User: The target is a ferredoxin from Gammaproteobacteria: MTHHSAEHRSPEMNECIDNCTRCHAICLETISYCLSKGGKHAEPSHIALMSVCADICATSADAMLRGAEVHQYTCGACAEVCRKCADHCASMGEDAEMQRCADICRRCADTCARMAA

The starting binder is a nanobody: EVQLQASGGGLVQAGGSLRLSCAASGRTFDILAVAWFRQAPGKEREFVTAIYWYTKITSYTDSVKGRFTISRDNAKNTVYLEMNSLKPEDTAVYYCATLEFTPNFDLRDESDYDYWGQGTQVTVSS

Structure prediction before any mutation:
Amino acid sequence: MTHHSAEHRSPEMNECIDNCTRCHAICLETISYCLSKGGKHAEPSHIALMSVCADICATSADAMLRGAEVHQYTCGACAEVCRKCADHCASMGEDAEMQRCADICRRCADTCARMAA
Amino acid sequence: EVQLQASGGGLVQAGGSLRLSCAASGRTFDILAVAWFRQAPGKEREFVTAIYWYTKITSYTDSVKGRFTISRDNAKNTVYLEMNSLKPEDTAVYYCATLEFTPNFDLRDESDYDYWGQGTQVTVSS
């Protein structure tokens, strides 16, 4: 029986899993930060986008970790959602927490796009 | 853990140029930003410039704007500092340092940087 471990996955897929895992965690942290800050940061559409981003990142990582051979679809969705989330976070100026979130979302979007191809 | 190797320092005449390199190895996945700090004799270490690792957004202290350029080479995990129009007051030991994905960081605060390279001496003669 084949075991799906880090040794059997490509380095590229392992990187994508790591990015998705970190993006999930950082999006959750950033949602809490934004709700505390209020104003534009707490806008419902912004919170909704980060929430979907956190969820799709977790799902994408899960699909790859399980070796379910459906990661092309979940990573495709993840790439698009993370790209939008990164763009929105980056647009919020010199806020360090927003730039941190934008950075990891961009990394996740790029690696997910490669896995979806 | 990240290992950093800084190089490229030297002696140069005022108005000259130098390029510093900061090569990163180890868990470069953990790097959010790389900064250069400098310390002149008898002074506190001060922020010079920083670059976000992936997005490549940059920040500069006022005294180096227009003269210094920070950049990153994806292929080599190396950050460069191009220093032009050098002045005697740029004389210092230059350090590169990395900042990881931690909340509530200040890009310009040396205490937020986790890993530091060995310094490289830059001397600008008049």

How does it sit on the target?

Advisor: Structures and outcomes here are all computed, with no experimental confirmation. Numbering is sequential along each chain, not an antibody scheme.

The nanobody covers a helical, heavily charged surface. In CDR1, F29 lies against target D18, N19 and R22, D30 forms a salt bridge with R22, and L32 touches target R100 and D103. CDR2 meets the target from Q99 to D110. In CDR3, F101 spans target R22, I26, D103, I104 and R107, while P103, N104 and F105 reach target A96, E97 and R100. This design is the first parent, the one to beat.

User: What does L32F do to predicted binding?

Advisor: It weakens it sharply. Leucine rests against target R100 and D103, whereas with phenylalanine no reliable pose emerges. The rigid ring may be too bulky there.

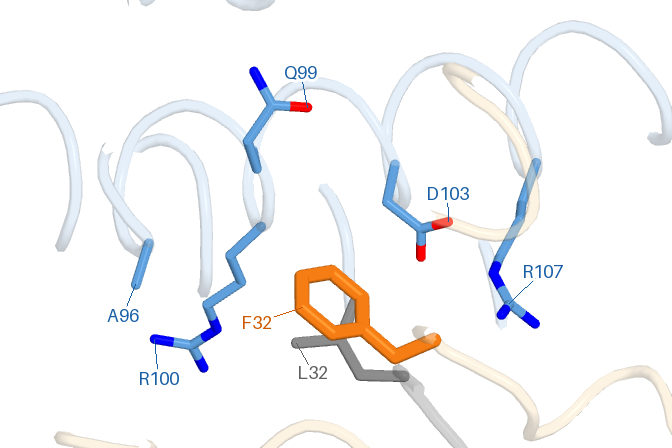
L32F near target R100 and D103, with the old side chain gray, the new one orange and target residues blue. Each close-up shows one of several predicted models, with close polar atoms joined by dashes; the text follows the consensus of the predictions, so the two can differ.

User: Would F101T/P103K leave predicted binding unaffected?

Advisor: No, it would drop steeply, and the placement becomes uncertain. Threonine cannot cover the broad patch under F101, and lysine puts a positive charge where proline touches target R100. Either could be responsible.

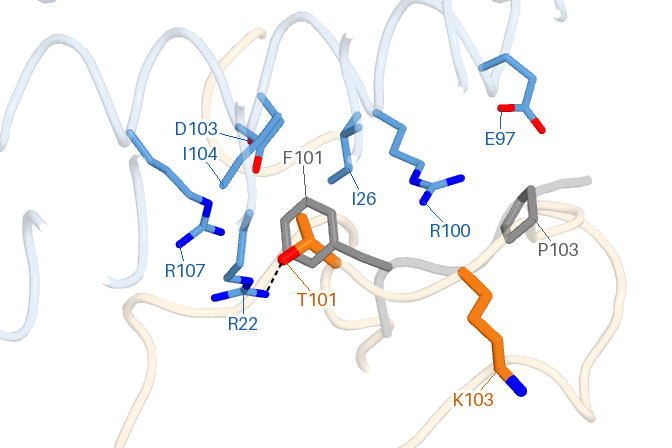
F101T/P103K with target I26, R100, I104 and R107.

User: Is the target expected to be bound less tightly after Y54V/N104Q?

Advisor: Yes, much less tightly, with no dependable pose. Binder Y54 lies along target R106 and R107 and hydrogen-bonds to D110; valine has neither that reach nor a hydroxyl. Binder N104 bonds to target E97 through the backbone, which glutamine could in principle preserve, but the effects are not separated.

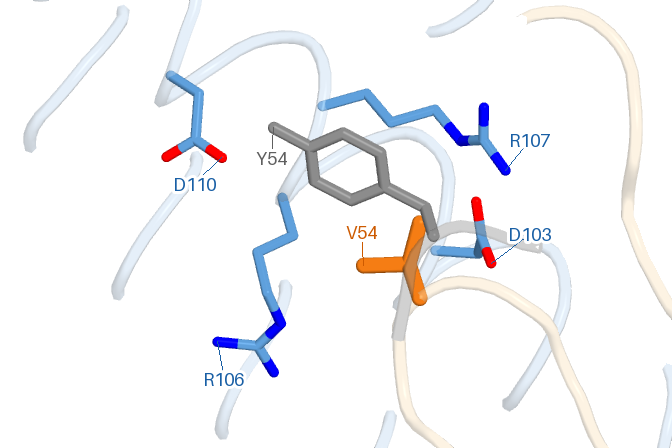
Y54V beside target R106, R107 and D110.

User: Does Y54F/F105L improve predicted affinity?

Advisor: No, it falls sharply, and the complex cannot be placed with confidence. Phenylalanine lacks the hydroxyl for bonding to target D110, while leucine replaces the ring lying on target A96 and R100. Both look conservative, yet the pair is not tolerated.

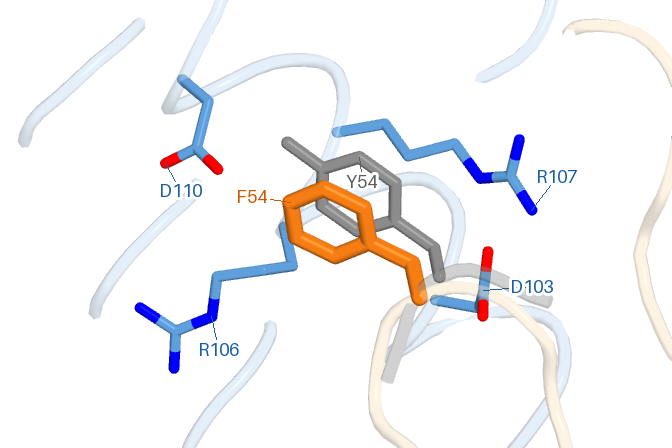
Y54F beside target R106, R107 and D110.

User: What is the predicted effect of F29N/I31W?

Advisor: Binding weakens, and the pose is uncertain. In the parent, F29 makes backbone hydrogen bonds to target R22 and R107, and I31 makes one to R107. A large tryptophan might disturb that arrangement, though asparagine could also contribute.

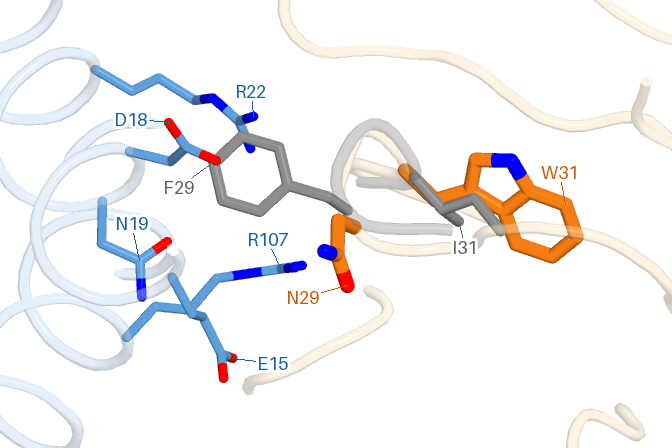
F29N/I31W near target D18, N19, R22 and R107.

User: Is it true that P103V leaves predicted binding unchanged?

Advisor: No, it drops greatly, leaving no credible pose. Binder P103 sits against target R100. Valine is similar in size, so proline's restraint on the loop's shape may be what matters.

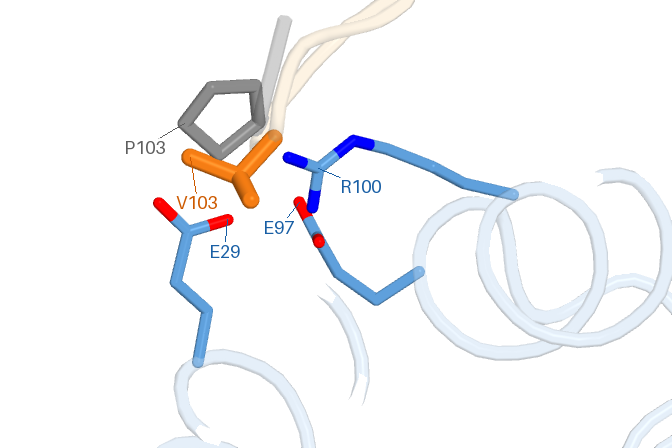
P103V laid onto the parent's pose, near target E97 and R100.

User: Will the modelled binding be looser after F29S?

Advisor: No, tighter. Serine gives up the ring's contacts with target D18, N19 and R22 but keeps the backbone hydrogen bonds to R22 and R107. The ring is apparently dispensable on this polar patch, although the contacts alone do not explain the gain. This design becomes the parent.

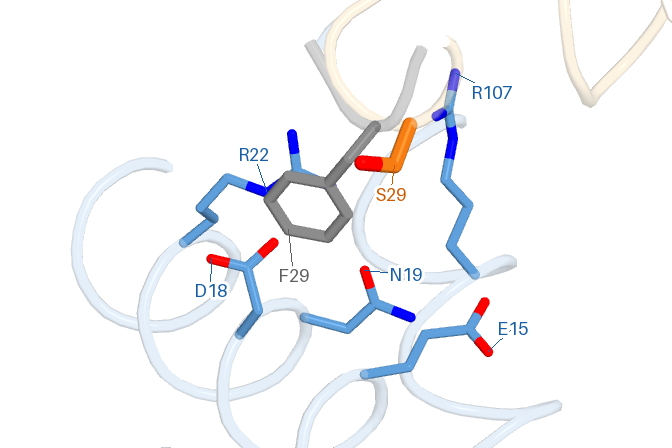
F29S near target D18, N19, R22 and R107.

User: Does D30E/N104R raise the expected affinity?

Advisor: No, it lowers it. The salt bridge from binder D30 to target R22 fades to a glancing contact with the longer glutamate. Arginine at 104 loses the backbone bond to target E97 and only grazes it. Complementary charges seem insufficient without suitable geometry.

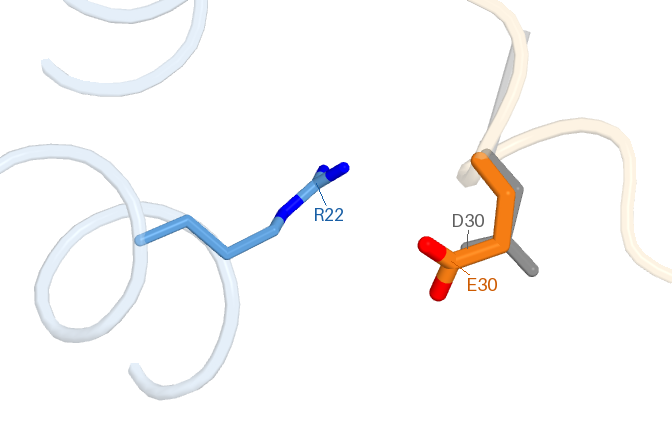
D30E beside target R22.

User: What does I57K do to predicted binding?

Advisor: It weakens it severely in this parent, with no trustworthy pose. Isoleucine only brushes target Q99, so the contacts offer little explanation for so large a loss.

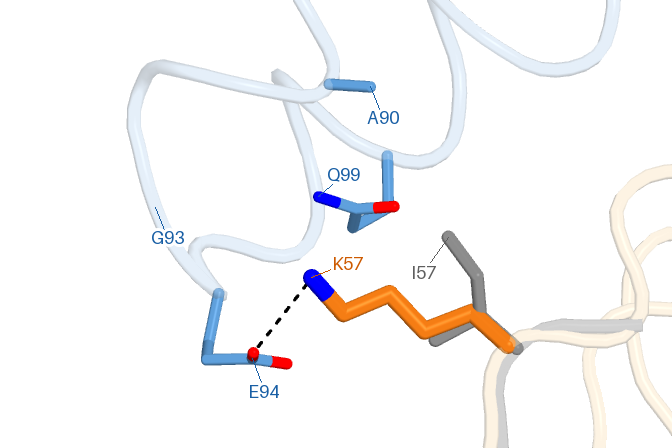
I57K near target G93, E94 and Q99.

User: Would N104G/F105P leave modelled binding as it is?

Advisor: No, it would rise. Glycine keeps the backbone bond to target E97, and proline retains the contacts with target A96 and R100 while adding E97. A flexible residue beside a rigid one may help the loop fit, though neither can be credited alone. Both mutations join F29S in the new parent.

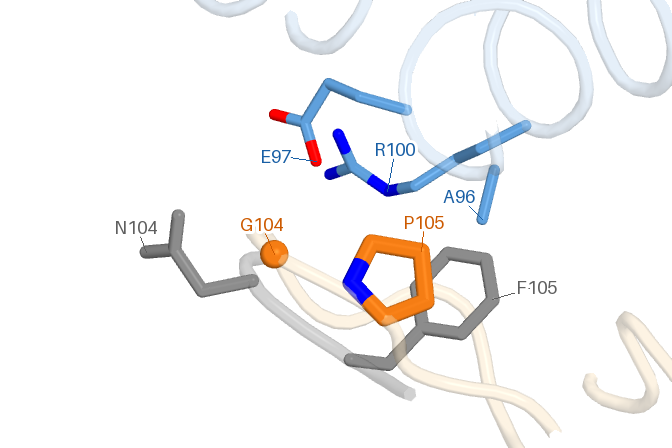
N104G/F105P against target A96, E97 and R100.

User: Is the target predicted to be held less tightly after L32V/Y54G?

Advisor: Yes, far less tightly, and no clear pose remains. Valine shortens the side chain meeting target R100 and D103, while glycine removes the one serving target R106, R107 and D110. Lost packing at either site is a plausible cause.

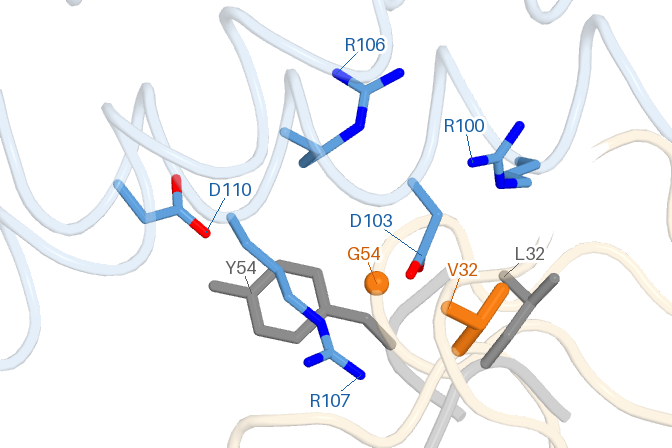
L32V/Y54G with target R100, D103, R106, R107 and D110.

User: Does D30N/Y54W improve computed affinity?

Advisor: No, it declines. Tryptophan keeps tyrosine's packing and a hydrogen bond to target D110, and adds a backbone bond to target D103. Neutral asparagine, however, loses the salt bridge and scarcely reaches target R22. That may explain the decline, but tryptophan could carry its own cost.

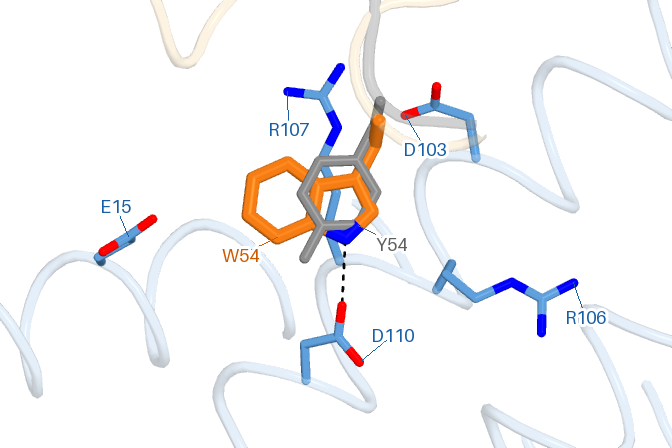
Y54W with target D103, R106, R107 and D110.

User: How does F101Y/P105V affect predicted binding?

Advisor: It weakens it greatly. Tyrosine keeps the parent's packing, adds target R22, and hydrogen-bonds to target D103 and R107; binder Y54 also gains a backbone bond to target D103. But valine hardly touches target A96 and E97 and leaves R100, and binder T102 loses its backbone bond to that arginine. The loosened CDR3 may outweigh the new bonds.

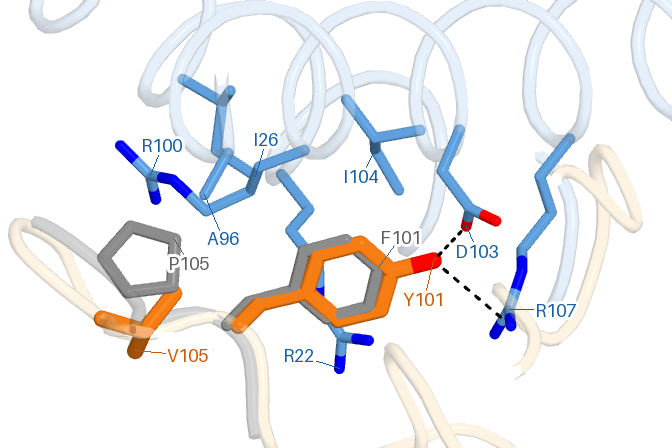
F101Y/P105V with target I26, A96, R100, D103 and R107.

User: Would I57K/E100D leave predicted binding unaffected?

Advisor: No, it would rise, making this the new parent. Lysine now packs against target Q99, which isoleucine only skims. Neither glutamate nor aspartate at binder position 100 has a lasting target contact, but the backbone bond to target R100 moves from binder T102 to F101, suggesting a loop adjustment. I57K alone fares badly in the earlier parent, so the difference could come from E100D, N104G/F105P or both.

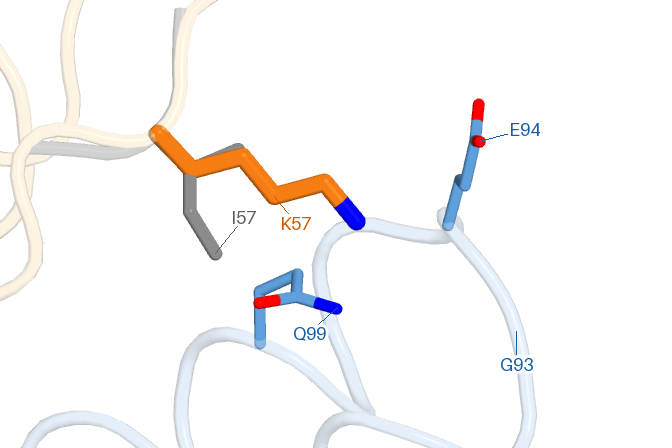
I57K near target G93, E94 and Q99.

User: Is binding expected to be looser after L32R?

Advisor: Yes, much looser, without a convincing pose. Arginine might pair with target D103, but it also brings a long, positive side chain next to target R100. As with phenylalanine, it may not fit leucine's space.

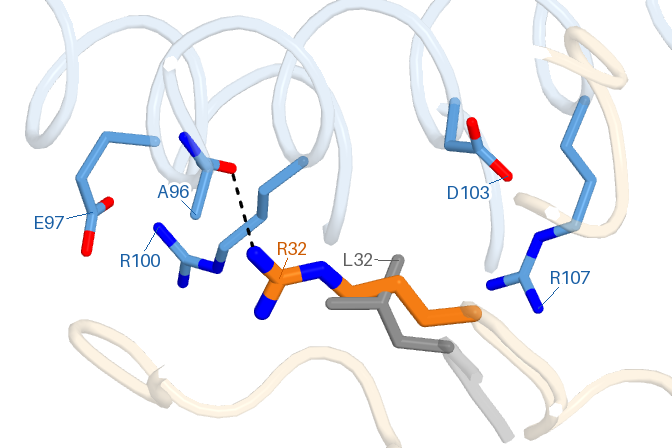
L32R near target R100, D103 and R107.

User: Which design is best overall, and what does this target want?

Advisor: The best carries F29S/I57K/E100D/N104G/F105P and is predicted to bind far better than the start, with a confidently modelled interface.

Its sequence is: EVQLQASGGGLVQAGGSLRLSCAASGRTSDILAVAWFRQAPGKEREFVTAIYWYTKKTSYTDSVKGRFTISRDNAKNTVYLEMNSLKPEDTAVYYCATLDFTPGPDLRDESDYDYWGQGTQVTVSS

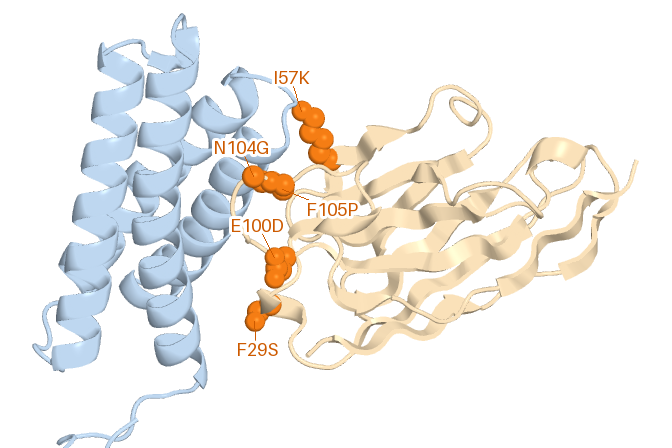
The final complex, with the target pale blue, the binder pale orange and side chains that differ from the start as orange spheres.

The predictions favor close packing along the target's charged helices, supported by backbone hydrogen bonds. The core is binder L32 against target R100 and D103, F101 across target I26, D103, I104 and R107, and Y54 along target R106 and R107, bonding to D110. Binder P103 on target R100 is also worth keeping. The evidence is clearest for L32 and P103, since Y54 and F101 change only alongside other mutations.

Around that core, the predictions favor a small serine at binder 29, whose backbone bonds to target R22 and R107, and glycine followed by proline at binder 104 and 105, against target A96, E97 and R100. Binder Y52 and K57 cover target Q99, but the lysine is favored only together with D100 and the altered CDR3. Aspartate is the safer choice at binder 30, although its salt bridge is not among the final design's main contacts.

Avoid bulkier residues at binder 32, replacing the proline at binder 103, and stripping the rings from binder 54 or 101. An extra hydrogen bond or an opposite charge does not by itself mean better predicted binding.